Researcher: The target is a macro domain-containing protein: MNGVQFVFVFGSNLAGRHGKGAALYAKQHFGAEYGVGVGRTGNAYAIPTKDRELRTLSLEVVEEGIKAFIEYARERAREAPYEIFILTPIGCGLAGHAKANIAEIFKRLSLPENVLLSNTWVTD

The starting nanobody, numbered sequentially along its chain, is: QVQLQESGGGLVQAGGSLRLSCTASGRTFFLMVMGWFRQAPGKDREFVAAINAAGTSTDNAGSVKGRFTISRDNAKNTVYLQMNSLKPEDTAVYYCAARRGYTFRRIELYDYWGQGTQVTVSS

Computed backbone of the complex, before any changes:
């Protein structure tokens, strides 16, 4: 797809360690930066799902991070319409939230058109 | 919800320095863009400076560039505005503000506001 820039959206810890799973993949391939646990770096966007001690954030706090991402994506649609955000099932791997609970948040909040779900929502 | 409380305002002579602080309540400070705005008598509230949630990017209004520095300490839920080389035209009520999202300068996108702190710069 000519002119499209993919941005990888992954679940992070607040320390920005990016040492395993989707966070490591984001660091290796999309420009996630060690030490940055929230927001855009390179072609990656971090949504916090664990605290600095790698303990799972509550679903309510994860939802607030999802809201922050959605606002960001909406603003980017106006300023950089060529960007497409690839949303992984954040909070469902190492953070331990059930996929159904995370999916329900995204259903309720209505994703903008520039956000697509990764195929990993349907695997596992 | 986020509640914001500014402090550190006061009277200072031109050329002097002052540091404003803004402490946020709640569990979501680390997700927020934080901004400082000001309102001089008879004028509209205007953008001064902002910092992203991670503290990795900042922006300043042209009128304060090189003189004011925004910073944050996420462990203390606090954002700061260091104001150096103050001028009488910096006299205003300074407001701390917070939003989700990304854009710094658009005042209408900020959802949470402090009550303001007065800064008065005498000649």
């Amino acid at each position: 797809m000519n002119g499209v820039q993919f941005v990888f959206v992954f679940g992070s810890n607040l320390a920005g360690r990016h040492g395993k799973g989707a966070a490591l993949y984001a660091k290796q391939h999309f420009g996630a930066e060690y030490g940055v646990g929230v927001g855009r770096t390179g072609n990656a966007y971090a949504i916090p799902t664990k605290d600095r001690e790698l303990r799972t954030l509550s679903l309510e706090v994860v939802e607030e991070g999802i809201k922050a991402f959605i606002e960001y994506a909406r603003e980017r649609a106006r300023e950089a319409p060529y960007e497409i955000f690839i949303l992984t099932p954040i909070g469902c791997g190492l953070a331990g939230h059930a996929k159904a609970n995370i999916a329900e948040i995204f259903k309720r909040l209505s994703l903008p058109e520039n956000v697509l779900l990764s195929n990993t929502w349907v695997t596992d | 919800q986020v509640q914001l409380q500014e402090s550190g305002g006061g009277l200072v002579q031109a050329g002097g320095s002052l540091r404003l602080s803004c402490t946020a309540s709640g569990r979501t400070f680390f997700l927020m863009v934080m901004g400082w705005f000001r309102q001089a008598p008879g004028k509209d509230r205007e953008f001064v400076a902002a910092i992203n949630a991670a503290g990795t990017s900042t922006d300043n209004a042209g009128s304060v560039k090189g003189r004011f520095t925004i910073s944050r300490d996420n462990a203390k839920n606090t954002v700061y505005l260091q104001m150096n080389s103050l001028k009488p035209e910096d006299t205003a009520v300074y407001y701390c503000a917070a939003r989700r999202g990304y854009t710094f300068r658009r005042i209408e996108l900020y959802d949470y506001w402090g009550q303001g702190t007065q800064v008065t710069v005498s000649s």

Modeller: All structures and outcomes here come from comparing computed predictions, not from measurements.

Researcher: Binder Arg27 rests against target Val61, Ala54 grazes target Val36 and Val38, and Tyr102 contacts target Tyr72, Glu75, Arg76 and Glu79. Is binding lower or higher after p.Arg27Trp, p.Ala54Leu and p.Tyr102His?

Modeller: Predicted binding is much lower, so the starting design remains our template. No reliable pose emerges, and the loss cannot be assigned to one substitution.

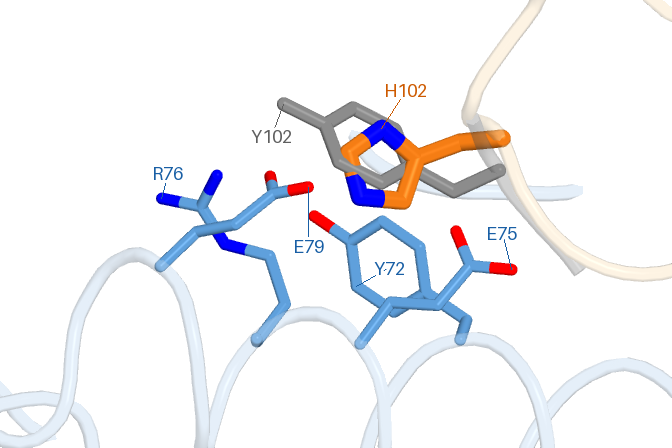
Binder p.Tyr102His, with the old side chain gray and the new one orange, beside target Tyr72, Glu75, Arg76 and Glu79 in blue. Dashes in these pictures mark polar contacts in a single prediction; only those that persist from model to model count as bonds in the text.

Researcher: Binder Tyr102 hydrogen-bonds to target Arg76 and Glu79. Would you expect p.Tyr102Phe alone to loosen the hold?

Modeller: Yes, the modelled hold loosens. Phenylalanine keeps the packing and the backbone hydrogen bond to target Glu75 but, lacking a hydroxyl, loses the bonds you mention. That alone may not explain the decline.

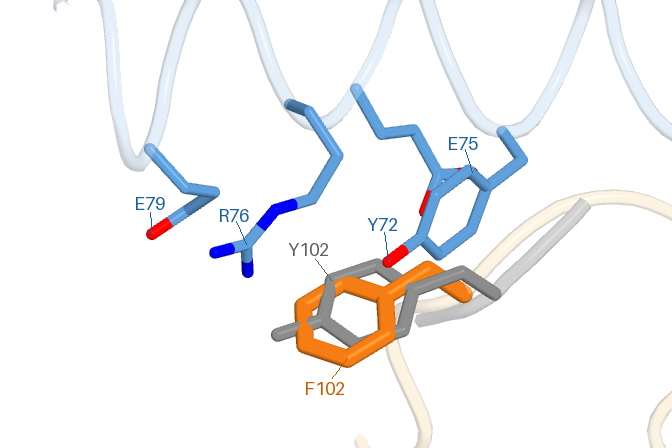
Binder p.Tyr102Phe beside target Tyr72, Glu75, Arg76 and Glu79.

Researcher: Binder Leu31 touches target Pro48, Glu64 and Gly65, Ala54 grazes target Val36 and Val38, and Arg100 forms a salt bridge with target Glu64 while lying against Lys67 and Ala68. Does a variant with p.Leu31Val, p.Ala54Ser and p.Arg100Tyr outperform the template?

Modeller: It is predicted to, and becomes the template. Binder Val31 trades target Pro48 for Ala68, while Ser54 stays peripheral. Binder Tyr100 hydrogen-bonds to target Glu64 and lies along Lys67, Ala68 and Glu71. A neutral ring may suit this helix of mixed charges, though no substitution is isolated. Binder Arg106 also no longer sits near the like-charged target Arg78.

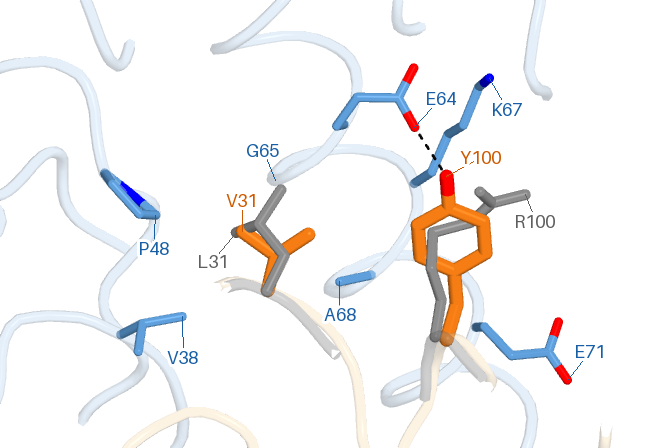
Binder p.Arg100Tyr and p.Leu31Val beside target Val38, Pro48, Glu64, Gly65, Lys67, Ala68 and Glu71.

Researcher: Binder Ser54 brushes target Val36 and Val38, Thr56 leans on target Val36, and Tyr102 bonds to target Arg76 and Glu79. What's the likely effect of p.Ser54Phe, p.Thr56Gly and p.Tyr102Phe?

Modeller: A large predicted loss, with no dependable pose. Phe102 is unfavorable alone in the starting design, so it may contribute.

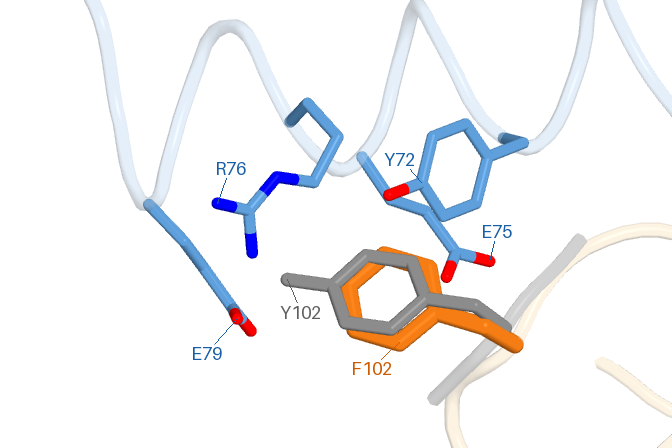
Binder p.Tyr102Phe near target Tyr72, Glu75, Arg76 and Glu79.

Researcher: Binder Tyr102 lies against target Tyr72, Glu75 and Arg76, Thr103 hydrogen-bonds to that glutamate, and Asp111 has no stable contact. Is binding preserved, improved or reduced following p.Tyr102Thr, p.Thr103Ser and p.Asp111Lys?

Modeller: Sharply reduced, in the prediction. Binder Thr102 loses target Arg76 and Glu79, Ser103 keeps only the backbone bond to target Glu75, and Lys111 finds no partner. Binder Arg106 again approaches target Arg78. Thinner contact along this CDR3 loop plausibly contributes.

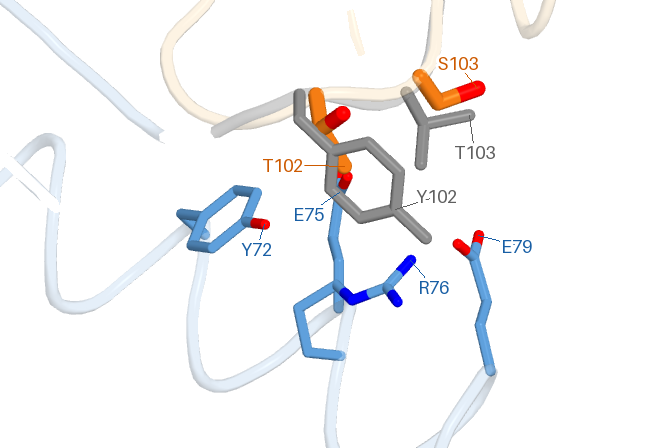
Binder p.Tyr102Thr and p.Thr103Ser beside target Tyr72, Glu75, Arg76 and Glu79.

Researcher: Binder Thr56 touches target Val36, Arg99 forms salt bridges with target Glu71 and Glu75, and Tyr100 spans target Glu64 to Glu71. Would binding be better or worse after p.Thr56Leu, p.Arg99Ile and p.Tyr100Arg?

Modeller: Far worse, as modelled. Binder Leu56 keeps its contact, but Ile99 disengages. Binder Arg100 pairs with target Glu64 and Glu71, yet sits near the positive Lys67, and binder Tyr102 loses hydrogen bonds to target Glu75 and Arg76. Arginine at 100 apparently does not compensate for these losses.

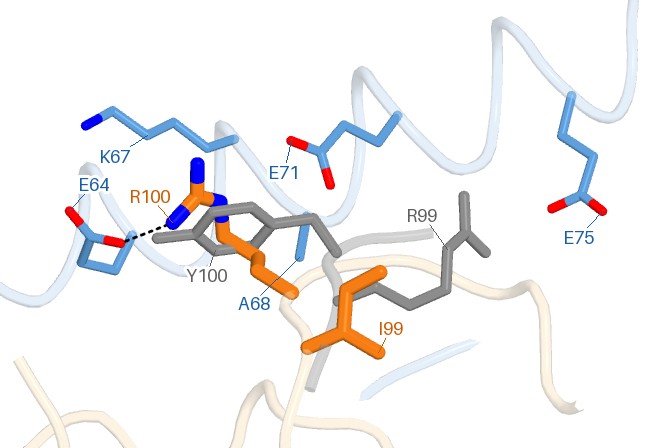
Binder p.Tyr100Arg and p.Arg99Ile beside target Glu64, Lys67, Ala68, Glu71 and Glu75.

Researcher: Binder Ser54 only skims target Val36 and Val38. Is binding lower or higher after p.Ser54Ala?

Modeller: Neither; it is predicted to be essentially the same, and the template keeps serine. Alanine is equally peripheral. This reversal suggests that the earlier gain comes from binder Val31, Tyr100 or both.

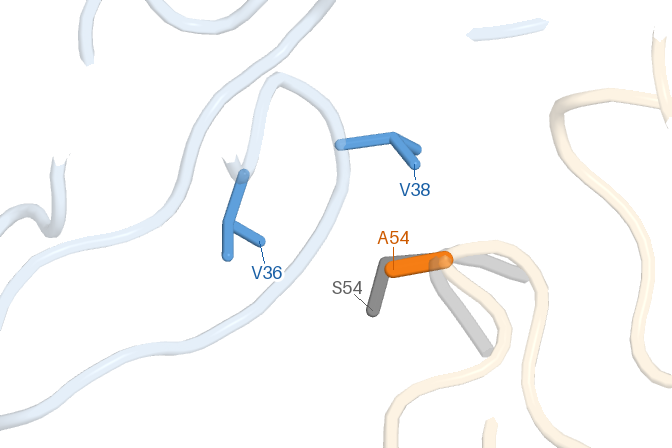
Binder p.Ser54Ala beside target Val36 and Val38.

Researcher: Binder Val31 sits against target Glu64, Gly65 and Ala68, Ala53 meets target Val38, and Tyr100 bonds to target Glu64. Would you expect p.Val31Tyr, p.Ala53Ile and p.Tyr100Leu to loosen the hold?

Modeller: Yes, the computed hold loosens greatly. Binder Tyr31 additionally reaches target Val38, Pro48 and Val61, and Ile53 adds target Gly39. However, binder Phe30 loses target Pro48 and Val61, and the Leu100 side chain cannot hydrogen-bond. The bulky Tyr31 may gain contacts at its neighbor's expense.

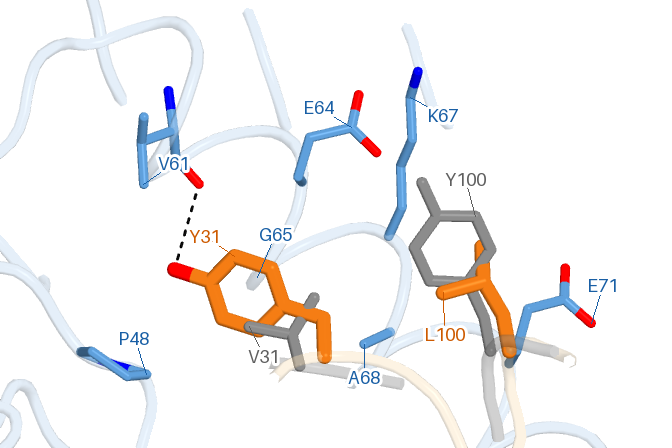
Binder p.Val31Tyr and p.Tyr100Leu beside target Pro48, Val61, Glu64, Gly65, Lys67, Ala68 and Glu71.

Researcher: Binder Val31 and Tyr100 both touch target Glu64 and Ala68, while Ser54 skims target Val36 and Val38. Is it correct that a variant with p.Val31Gly, p.Ser54Ala and p.Tyr100Arg outperforms the template?

Modeller: No, it is predicted to underperform. Binder Gly31 hardly reaches the target, Ala54 meets target Gly39, and Arg100 pairs with target Glu64 but lies near Lys67. Binder Tyr102 and Thr103 also lose some hydrogen bonding. Lost packing and charge repulsion could both matter.

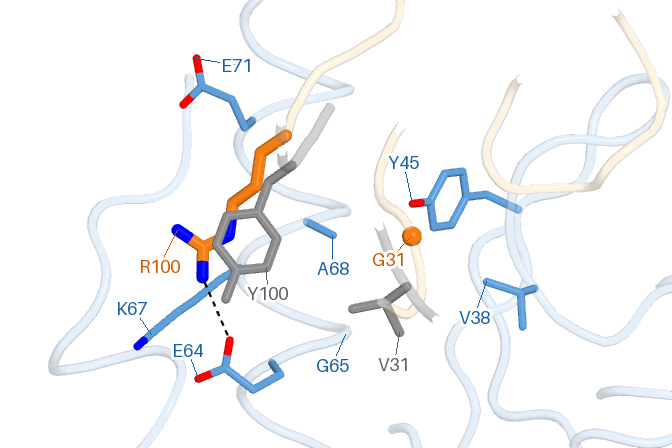
Binder p.Tyr100Arg and p.Val31Gly beside target Val38, Tyr45, Glu64, Gly65, Lys67, Ala68 and Glu71.

Researcher: Binder Arg27 touches target Val61, Tyr100 spans target Glu64 to Glu71, and Arg106 grazes target Glu79. What's the likely effect of p.Arg27His, p.Tyr100Glu and p.Arg106Asn?

Modeller: A large loss is expected. With no trustworthy pose, I can only infer that removing positive charges and adding a negative one suits this glutamate-rich surface poorly.

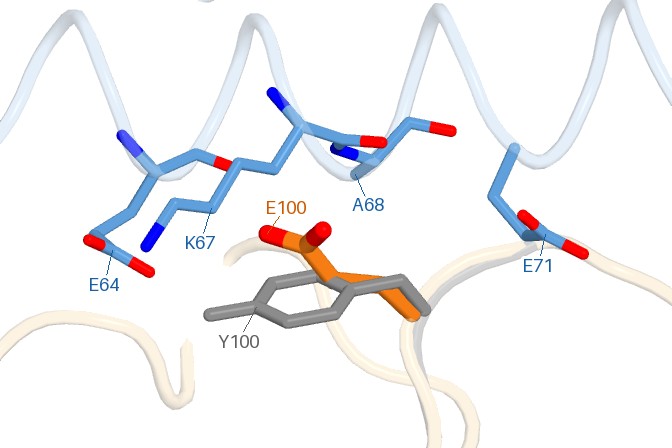
Binder p.Tyr100Glu, overlaid on the template's pose, beside target Glu64, Lys67, Ala68 and Glu71.

Researcher: Binder Val31 and Tyr100 meet the target helix around Glu64 and Ala68, and Tyr102 meets it around Tyr72 and Arg76. Is binding preserved, improved or reduced following p.Val31Ile, p.Tyr100Phe and p.Tyr102Lys?

Modeller: Predicted binding is greatly reduced, and the pose is uncertain. Binder Phe100 lacks the hydroxyl for target Glu64, and Lys102 might repel target Arg76, but both explanations are conjecture.

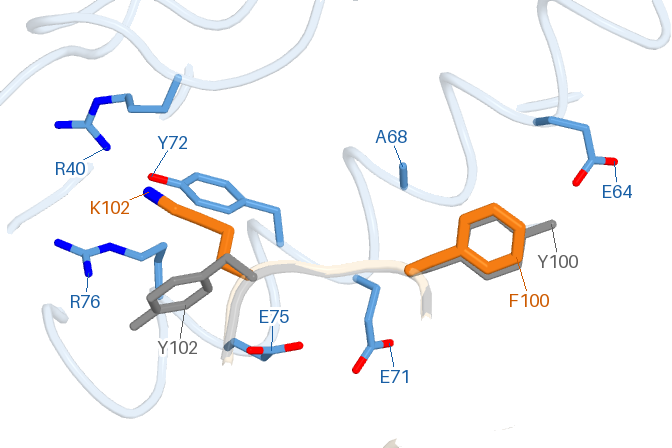
Binder p.Tyr102Lys and p.Tyr100Phe, overlaid on the template's pose, beside target Arg40, Glu64, Ala68, Glu71, Tyr72, Glu75 and Arg76.

Researcher: Binder Arg106 makes only glancing contact with target Glu79. Would binding be better or worse after p.Arg106Phe?

Modeller: Worse, according to the prediction. Binder Phe106 has no lasting contact. The contacts explain little, though arginine may offer longer-range attraction to the acidic helix.

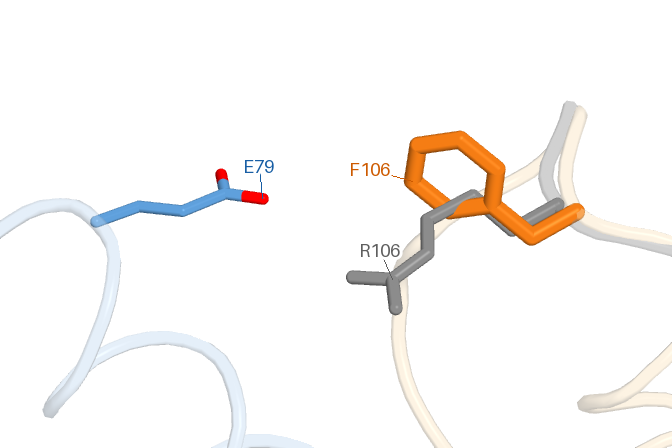
Binder p.Arg106Phe beside target Glu79.

Researcher: Binder Thr28, in CDR1, rests against target Glu64. Is binding lower or higher after p.Thr28Asn?

Modeller: Predicted binding is higher, and this variant becomes the template. Asparagine touches the same glutamate, so the contacts do not explain the gain.

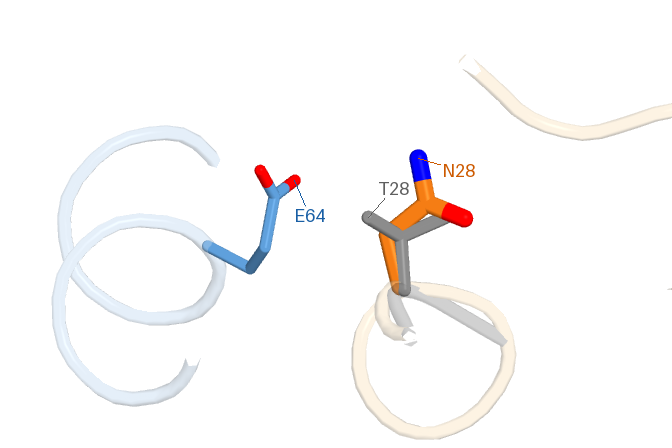
Binder p.Thr28Asn beside target Glu64.

Researcher: Binder Tyr100 hydrogen-bonds to target Glu64, Tyr102 to target Arg76 and Glu79, and Thr103 to target Glu75. Would you expect p.Tyr100Leu, p.Tyr102Phe and p.Thr103Pro to loosen the hold?

Modeller: Yes, the modelled hold is far looser, with no convincing pose. Each substitution removes a hydroxyl, and proline also lacks a backbone hydrogen-bond donor, so CDR3 may lose both polar contacts and its shape.

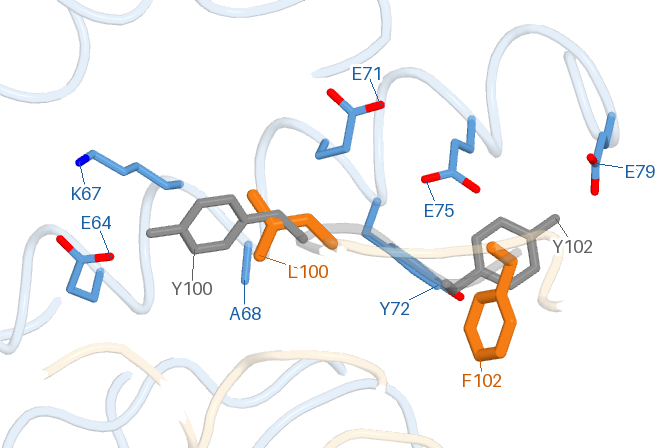
Binder p.Tyr100Leu and p.Tyr102Phe, overlaid on the template's pose, beside target Glu64, Lys67, Ala68, Glu71, Tyr72, Glu75 and Glu79.

Researcher: Binder Tyr102 contacts target Tyr72, Glu75, Arg76 and Glu79. Is it correct that the p.Tyr102His variant outperforms the template?

Modeller: No, predicted performance is on par, and tyrosine stays. Histidine loses target Arg76 but still touches Tyr72 and bonds to Glu79 and, through its backbone, Glu75. Binder Thr103 gains a hydrogen bond to target Glu79, perhaps compensating.

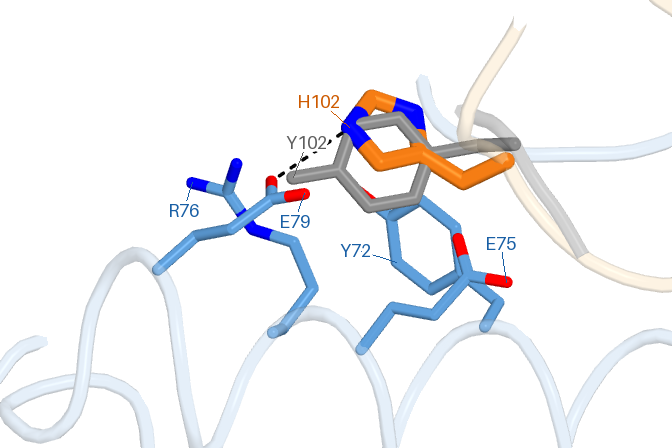
Binder p.Tyr102His beside target Tyr72, Glu75, Arg76 and Glu79.

Researcher: Binder Tyr102 combines packing against target Tyr72, Glu75 and Arg76 with hydrogen bonds to Arg76 and Glu79. What's the likely effect of p.Tyr102Leu?

Modeller: No real change is predicted, so the template stands. Leucine keeps the packing and the backbone bond to target Glu75 without those side-chain bonds, suggesting they are dispensable here. Phenylalanine makes the same contacts yet fares worse than tyrosine, perhaps because of its shape or the earlier template.

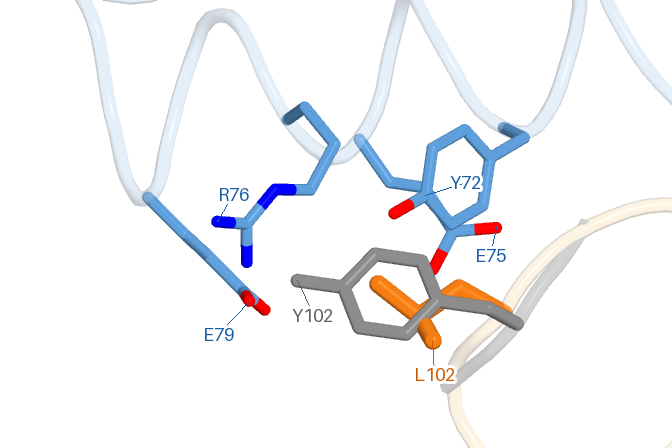
Binder p.Tyr102Leu beside target Tyr72, Glu75, Arg76 and Glu79.

Researcher: Which design is best overall?

Modeller: The one carrying p.Thr28Asn, p.Leu31Val, p.Ala54Ser and p.Arg100Tyr, which has a confidently modelled interface and is predicted to bind far better than the start: QVQLQESGGGLVQAGGSLRLSCTASGRNFFVMVMGWFRQAPGKDREFVAAINASGTSTDNAGSVKGRFTISRDNAKNTVYLQMNSLKPEDTAVYYCAARYGYTFRRIELYDYWGQGTQVTVSS

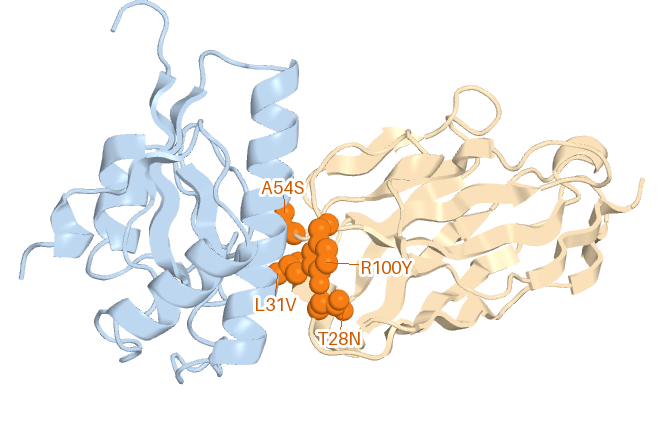
The final complex, with the target pale blue, the binder pale orange and side chains that differ from the start as orange spheres.

Researcher: What does this target want from a binder?

Modeller: The predictions favor a CDR3 that follows the target's glutamate-rich helix. Binder Arg99 supplies positive charge for target Glu71 and Glu75, Tyr100 a neutral ring with a hydroxyl for target Glu64, and Thr103 hydrogen bonds for target Glu75, although none is varied alone. Binder position 102, against target Tyr72, accepts tyrosine, histidine or leucine.

In CDR1, they favor asparagine at 28 and apparently a compact hydrophobic residue at 31, leaving binder Phe30 room against target Leu14, Pro48 and Val61. Binder position 54 takes serine or alanine equally well.

They disfavor phenylalanine at binder positions 102 and 106. Combined substitutions also argue, less directly, against glycine or tyrosine at 31, a charged residue at 100, removing Arg99, and stripping several CDR3 hydrogen-bonding groups at once.